The binder covers an acidic helix and two nearby loop segments on the target, a HicB family protein from Bacteroidota. The helix presents a row of aspartate and glutamate side chains with a few aromatic and small residues between them, while the loops add leucine, valine and isoleucine, so the surface is part charged and part greasy. The binder is an antibody Fv, made of a heavy-chain and a light-chain variable domain. All structures and all effects on binding reported here were computed by a structure prediction model; none was measured in a laboratory.

Target sequence: MNTLTYKGYIGSVNFSEKDNVFFGKIEGINGLVNFEGESVKELTAAFHEAVDDYLAYCEEEGIKPLKSFSGSLNVRISPEIHSRIALLAKQAGVSINAFIKQALEKQIASML

Starting binder sequence: VH: QVQLQESGAELMKPGASVKLSCKTSGYELQDYKHEWLKQRPGHGLEWVGEIFPVFDKIKYNEKFKGRATFTADTSSNMAYMQLSSLTTEDSAIYYCARIEPFRYRGDYYWGQGTSVTVSS VL: DIVMTQSPSSLSVSAGEKVTLSCKSSQSLYSEHFKQDGLAWYQQKPGQAPKLLIYGASKRHSGVPDRFTGSGSGTDFTLTISSVQAEDLAVYYCQNTRKYPYTFGAGTKLELK

The predicted pose of the binder on its target:
């Protein structure tokens, strides 16, 4: 998956055969902001403009901008894993959320 | 594909209310700003107002404030405009359109228009 | 409300001619915040919904032919069609997209001789 990043927003990169253009949307904002271009340079410029226009619109309207990634997500895990992390979190004196967060941070660090 | 399908023609009497619908597909209705426009023969286009569901923002042209009401049903991808206290001057084609919410733009999509006729 | 004044009200031209349509606003449409003018041009053919041609005064909407050019800033705007074709016969509207309410001009009807 090819993406663009600007001011903390992540944009997807796709090609439309029908319209013969590159296009994308800002990820994590349910397709709220879209952009397109006929070249990588145009697409990148369009993405930057889309983000800047969105932020300016939010400022003018007095609304809090949505974020590409809120830091919240839903995962489905087995009952066995769920019970084990609940027990281990209790033994460690932390919430299940804190336990999962630490595990994710450790996994990310090991892969970098 | 992005599509906006508007409801069928309406024949109304003065003083009545009409509710026009705009069925959207190919996208999530709540994520986009939609506007309603009025076009009378000989009078061009008038902006009635807009709704942006994700932000709970609705704006009306003052000319229609108090008579026009916009709603959206995101579970059915339906946008609605209700217009009350109809007069013969409300006889027009009404469009729903999806616009980009920001000043720079790529894609605007329009419905096919709904004809409303108000006669005594 | 910002009044949008279009001229001429109608225009008859031959195929291949260059045409210039005028749109003037009663207030500046320039946005310091967006660094552009809030002005759009639409084409409407008989029995059809309007189609967006130009936004931001000068930016061509996707799929709009190169012969359509938007220009101008502030209060004075122009749509130019460099070589008119038969399919360009329509009514052209400008719209204030800078401030609510987003008012339209009365339109310019383009006809072929």

Residues are numbered sequentially along each chain. On the target, the helix residues of interest run from Glu49 to Glu61, and the loop residues are Asn30 to Val33 and Ile63 to Leu66. The starting complex was predicted too uncertainly for its contacts to be read. Each mutant below was built on the parent, meaning the best design up to that point.

## Mutant 1: CDR-H1, CDR-H3 and CDR-L2

Carrying heavy-chain Tyr32Arg + Asp107Asn and light-chain Ser62His, the complex with the target was predicted to be about as stable as the parent, which was kept. Neither complex had a pose clear enough to assign contacts at these three positions. The mutations added positive charge and removed a negative one, which might be expected to suit an acidic surface, but nothing in the models showed whether these side chains reached it.

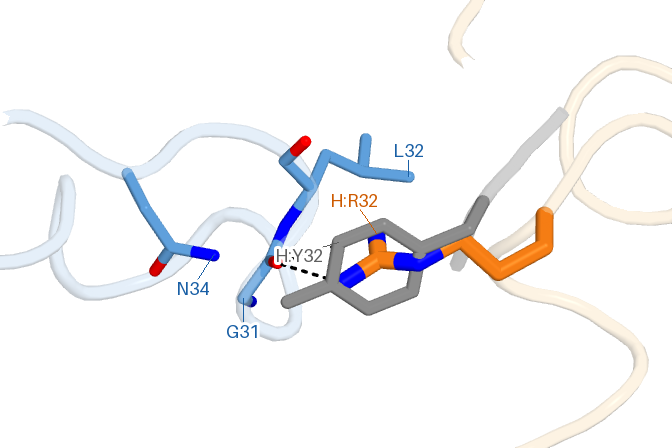
Close-up of heavy-chain Tyr32Arg, with the old side chain in gray, the new one in orange and target residues Gly31, Leu32 and Asn34 in blue. In every panel, a dashed line is a polar contact in that particular model; the text follows the consensus of the predictions, so the two can differ.

## Mutant 2: CDR-H1 and CDR-L1

Probably, heavy-chain Asp31Asn + light-chain Phe34Tyr left the binder binding the target far more tightly, and this mutant became the parent. Its interface could now be read. Heavy-chain Asn31 hydrogen-bonded to the backbone of target Asn30 and lay against Leu32, while light-chain Tyr34 rested on Ala56 and Tyr57 of the helix. A small, neutral, polar side chain such as asparagine can plausibly serve both the loop backbone and the neighboring leucine. With no earlier contacts for comparison, the predicted gain could not be divided between the two mutations.

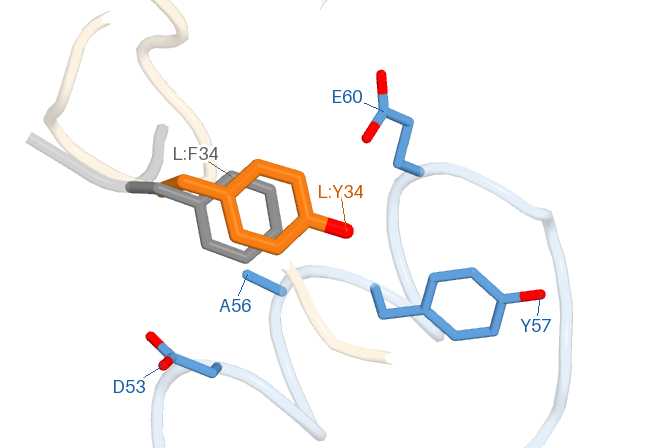
Close-up of light-chain Phe34Tyr near target residues Asp53, Ala56, Tyr57 and Glu60.

## Mutant 3: CDR-H1, CDR-H2 and CDR-H3

With heavy-chain Asn31Lys + Phe55Leu + Phe102Glu installed, the mutant was predicted to prove a far inferior binder, and the parent was retained. In the parent, Asn31 held the Asn30 backbone and Leu32. Phe55 sat among Leu32, Tyr57, Ile63 and Leu66, and Phe102 touched Leu32, Val33, Asp53, Tyr54 and Tyr57. In the mutant, the pose became too uncertain to show any of these contacts. Glu102 probably contributed, since it put a negative charge where an aromatic ring had met greasy residues and an aspartate. The three changes came together, however, so their shares remained unknown.

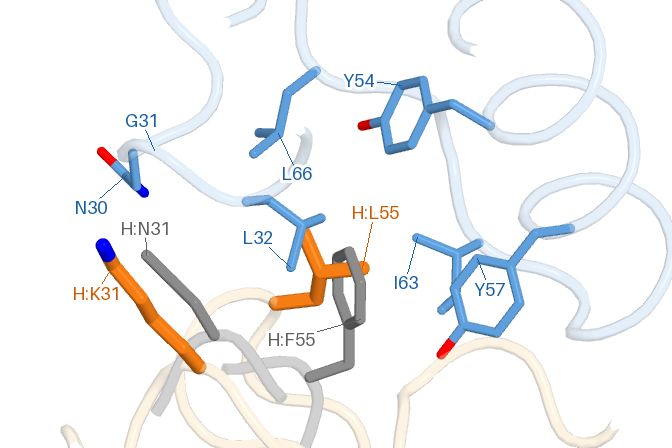
Close-up of heavy-chain Phe55Leu and Asn31Lys near target residues Asn30, Gly31, Leu32, Tyr54, Tyr57, Ile63 and Leu66.

## Mutant 4: CDR-H2, CDR-H3 and CDR-L1

Carrying heavy-chain Lys57His + Tyr104Arg and light-chain Ser31His, the complex with the target was predicted to be more stable than the parent, and this mutant replaced it. Heavy-chain Tyr104 had hydrogen-bonded to Glu49; Arg104 instead formed salt bridges with both Glu49 and Asp53. Heavy-chain His57 kept the contact of Lys57 with Ile63 and added one with Glu61. Light-chain Ser31 had made no lasting contact, whereas His31 hydrogen-bonded to Glu60.

Elsewhere, heavy-chain Val54 now met Leu32, and light-chain His33 lay against Asp52 and hydrogen-bonded to Asp53. Heavy-chain Phe55 lost its contact with Tyr57, and Phe102 its contact with Asp53. The positive charge of Arg104 between two acids offers a likely reason for part of the gain, though no mutation was tested alone.

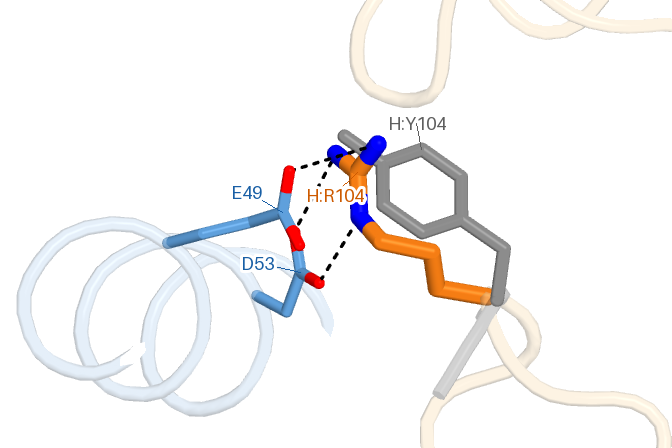
Close-up of heavy-chain Tyr104Arg near target residues Glu49 and Asp53.

## Mutant 5: CDR-H3 and CDR-L3

Probably, heavy-chain Arg103Thr + light-chain Lys99Tyr + Tyr100His left the binder binding the target about as tightly, and the parent stayed in place. Heavy-chain position 103 and light-chain position 99 made no lasting target contact before or after. Light-chain Tyr100 had hydrogen-bonded to Glu61 and lain against it; His100 kept only a marginal contact.

Heavy-chain Asn31 also lost its hydrogen bond to the Gly31 backbone, and heavy-chain Glu50 came near Glu61, a pairing of two negative charges. Against this, heavy-chain His57 gained a hydrogen bond to the Glu61 backbone, which may have offset some of the loss.

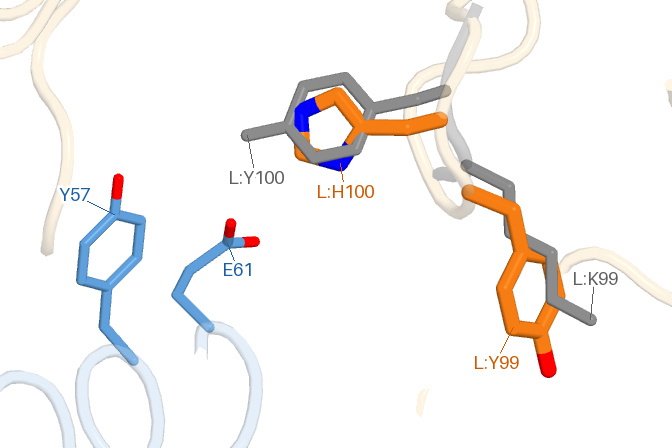
Close-up of light-chain Tyr100His and Lys99Tyr near target residues Tyr57 and Glu61.

## Mutant 6: CDR-H3 and CDR-L3

With heavy-chain Arg103Val + light-chain Arg98Tyr installed, the mutant was predicted to prove an inferior binder, and the parent was kept. Light-chain Arg98 had formed a salt bridge with Glu60, and Tyr98 made no lasting contact in its place. Heavy-chain Arg103 had been idle, and Val103 gained only a slight touch on Asp53. Losing a positive charge paired with an acid is the likelier cause, although the two mutations were not separated.

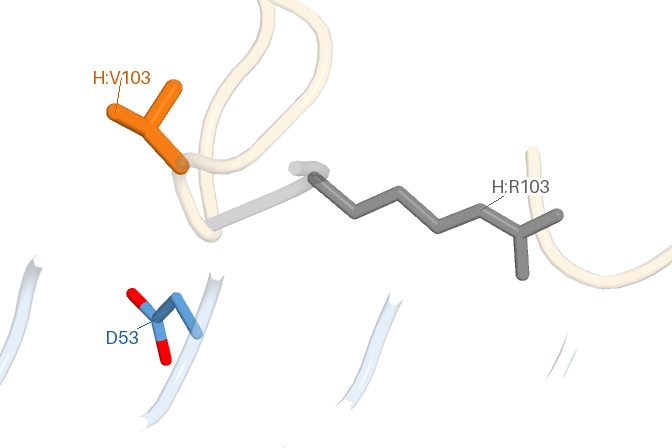
Close-up of heavy-chain Arg103Val near target residue Asp53, with the old binder laid onto the new pose.

## Mutant 7: CDR-H2

Carrying heavy-chain Val54Ala + Phe55Tyr, the complex with the target was predicted to be far less stable than the parent, which was retained. Val54 had rested on Leu32; Ala54 met Asn30 instead, hydrogen-bonding to it through its own backbone. Phe55 had sat among Leu32, Tyr54, Ile63 and Leu66, but Tyr55 kept only Ile63.

Heavy-chain Asn31 lost its hydrogen bonds to the backbones of Asn30 and Gly31, and Phe52 lost Leu32. The added hydroxyl of tyrosine may have suited this greasy site poorly, but the smaller Ala54 could also have contributed.

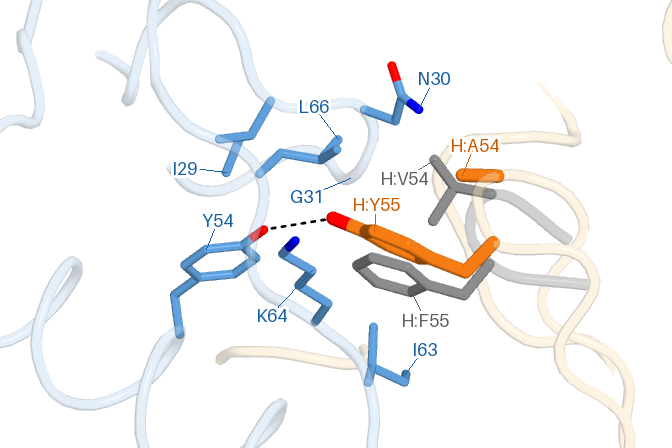
Close-up of heavy-chain Phe55Tyr and Val54Ala near target residues Ile29, Asn30, Gly31, Tyr54, Ile63, Lys64 and Leu66.

## Mutant 8: CDR-H2 and CDR-L1

Probably, heavy-chain Phe55Asn + light-chain Tyr34Lys left the binder binding the target far less tightly, and the parent stood. Phe55 had filled the space among Leu32, Tyr54, Ile63 and Leu66, and light-chain Tyr34 had lain against Asp53. Neither replacement could be placed with confidence. Asparagine is polar and lacks the aromatic ring, so it probably made a poor substitute at position 55; the part played by Lys34 could not be isolated.

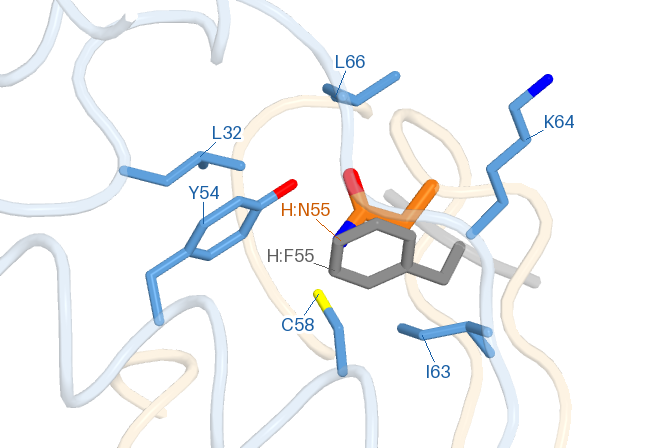
Close-up of heavy-chain Phe55Asn near target residues Leu32, Tyr54, Cys58, Ile63, Lys64 and Leu66.

## Mutant 9: CDR-H1 and CDR-L3

With heavy-chain Asn31Tyr + light-chain Tyr100His installed, the mutant was predicted to prove an inferior binder, and the parent was kept. Asn31 had hydrogen-bonded to the backbones of Asn30 and Gly31 and touched Leu32; the bulkier Tyr31 only lay against Asn30. Light-chain His100 again kept little of the Glu61 contact.

Heavy-chain Lys59 lost its salt bridge with Glu61, Lys33 lost Tyr57 and Val54 lost Leu32. Heavy-chain Glu50 again neared Glu61, while Pro101 gained Tyr57. Because Tyr100His had also been present in the roughly neutral Mutant 5, suspicion falls on Asn31Tyr, without proof.

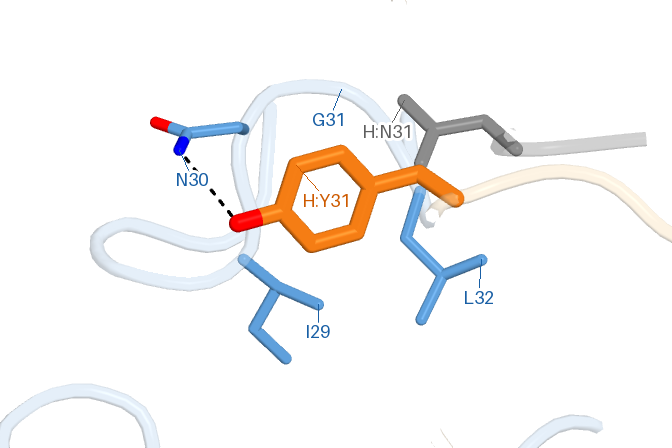
Close-up of heavy-chain Asn31Tyr near target residues Ile29, Asn30, Gly31 and Leu32.

## Mutant 10: CDR-H2 and CDR-H3

Carrying heavy-chain Val54Ile + Glu100Asp + Arg103Thr, the complex with the target was predicted to be about as stable as the parent, which remained in place. Ile54 kept Leu32 and added Asn30 and Leu66, as a slightly larger greasy side chain might. Positions 100 and 103 made no lasting contact in either form. Asn31 exchanged its bond to the Gly31 backbone for one to Asn30, and Pro101 gained Tyr57. These added contacts brought no clear predicted benefit.

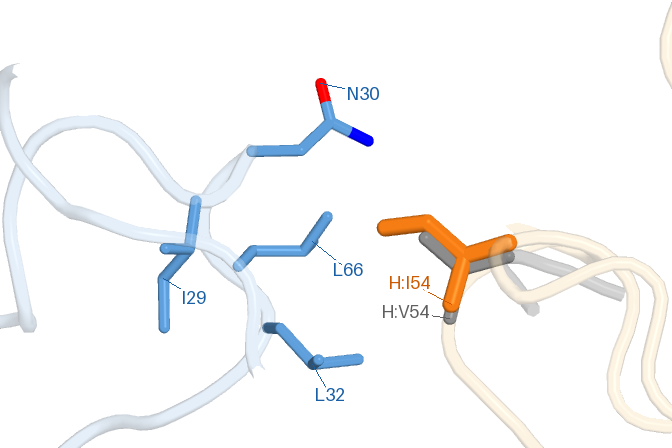
Close-up of heavy-chain Val54Ile near target residues Ile29, Asn30, Leu32 and Leu66.

## Mutant 11: CDR-H2 and CDR-L1

Probably, heavy-chain Val54Leu + light-chain His33Tyr left the binder binding the target far less tightly, and the parent was retained. The local contacts did not foretell this. Leu54 kept Leu32 and added Leu66. Light-chain Tyr33 kept the contacts of His33 with Asp52, Asp53 and Ala56, and added hydrogen bonds to the backbones of Asp52 and Asp53. The visible loss was at heavy-chain Asn31, whose bonds to the Asn30 and Gly31 backbones disappeared. That alone hardly explains so large a drop.

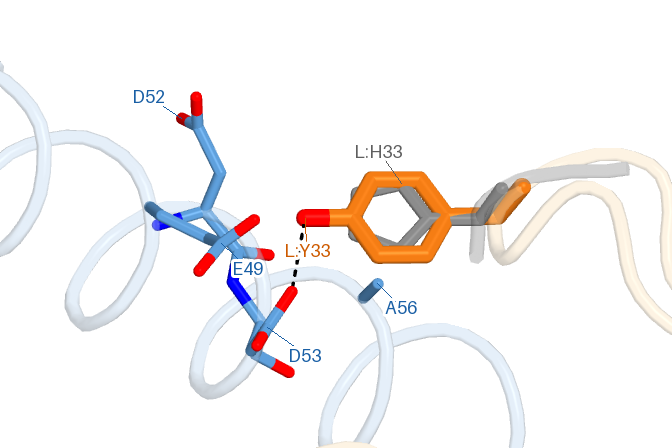
Close-up of light-chain His33Tyr near target residues Glu49, Asp52, Asp53 and Ala56.

## Mutant 12: CDR-H2 and CDR-L1

With heavy-chain Phe55Arg + light-chain Tyr34Arg installed, the mutant was predicted to prove a far inferior binder, and the parent was kept. The contacts of Phe55 with Leu32, Tyr54, Ile63 and Leu66, and that of light-chain Tyr34 with Asp53, could no longer be seen in a trustworthy pose. A charged arginine was probably ill suited to the greasy site of Phe55, although Tyr34Arg may have shared in the loss.

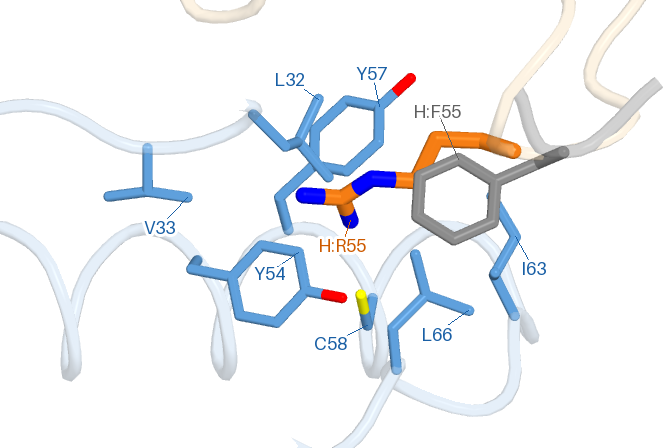
Close-up of heavy-chain Phe55Arg, laid onto the earlier design's pose, near target residues Leu32, Val33, Tyr54, Tyr57, Cys58, Ile63 and Leu66.

## Mutant 13: CDR-H2 and CDR-L2

Carrying heavy-chain Val54Ile + Asp56Asn and light-chain Lys59Thr, the complex with the target was predicted to be about as stable as the parent, which was not replaced. Ile54 again kept Leu32 and reached Leu66. Heavy-chain position 56 and light-chain position 59 made no lasting contact before or after, consistent with their small apparent effect. Asn31 lost its bond to the Gly31 backbone.

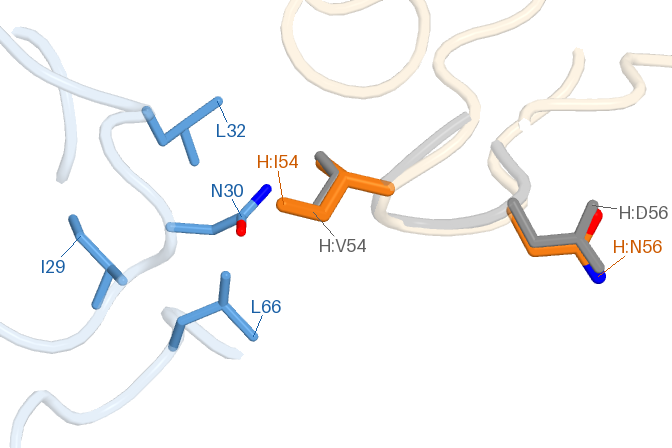
Close-up of heavy-chain Val54Ile and Asp56Asn near target residues Ile29, Asn30, Leu32 and Leu66.

## Mutant 14: CDR-H2, CDR-L1 and CDR-L3

Probably, heavy-chain Phe52Val + light-chain His31Leu + Arg98Asn left the binder binding the target far less tightly, and the parent was retained. Phe52 had touched Leu32 and Tyr57; Val52 kept only a slight contact with Tyr57. Light-chain His31 and Arg98 had held Glu60 by a hydrogen bond and a salt bridge, and their replacements only grazed it.

Heavy-chain Lys33 lost Tyr57, Val54 lost Leu32 and Asn31 lost the Gly31 backbone. New contacts from Phe55 to Tyr57, His57 to Glu61 and Phe102 to Asp53 did not compensate. Losing the charged partner of Glu60 probably mattered, but the smaller Val52 was changed at the same time.

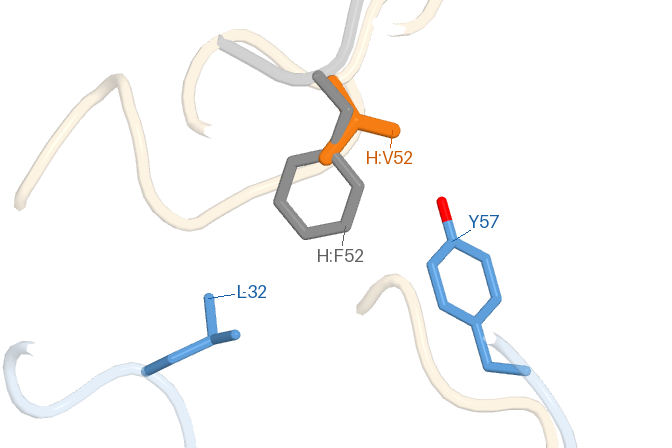
Close-up of heavy-chain Phe52Val near target residues Leu32 and Tyr57.

## The best design

Mutant 4 remained the best design. It differed from the start by heavy-chain Asp31Asn + Lys57His + Tyr104Arg and light-chain Ser31His + Phe34Tyr. It was predicted to bind far better than the start, through an interface modelled with moderate confidence.

Best binder sequence: VH: QVQLQESGAELMKPGASVKLSCKTSGYELQNYKHEWLKQRPGHGLEWVGEIFPVFDHIKYNEKFKGRATFTADTSSNMAYMQLSSLTTEDSAIYYCARIEPFRRRGDYYWGQGTSVTVSS VL: DIVMTQSPSSLSVSAGEKVTLSCKSSQSLYHEHYKQDGLAWYQQKPGQAPKLLIYGASKRHSGVPDRFTGSGSGTDFTLTISSVQAEDLAVYYCQNTRKYPYTFGAGTKLELK

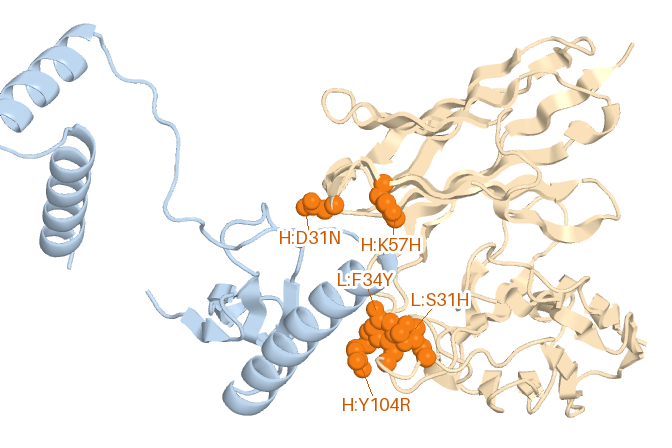
The whole complex of the best design, with the target in pale blue, the binder in pale orange and the side chains that differ from the start as orange spheres.

## What this target wants from a binder

The predictions favored a greasy, aromatic heavy-chain center surrounded by side chains that answer the target's acids. Heavy-chain Phe55 was the most consistent position: leucine, tyrosine, asparagine and arginine all appeared in far weaker predicted mutants, though never alone. Phe52 and Phe102 also seemed best left aromatic, on the evidence of one combined mutant each. At position 54, isoleucine was tolerated twice in place of valine, while alanine and leucine appeared only in mutants that fared far worse.

Heavy-chain position 31 favored a small, neutral, polar asparagine that could reach the loop backbone; lysine and tyrosine both accompanied losses. Around the helix, the models favored positive or hydrogen-bonding side chains: heavy-chain Arg104 for Glu49 and Asp53, heavy-chain Lys59 for Glu61, and light-chain Arg98 and His31 for Glu60. Light-chain His33 and Tyr34 were also best kept, although their own contributions were never isolated. Light-chain Tyr100 looked more forgiving.

The predictions advised against polar or charged replacements at Phe55, negative charge facing the acidic helix, and the loss of Arg98. They also showed that extra contacts alone did not ensure a better predicted binder.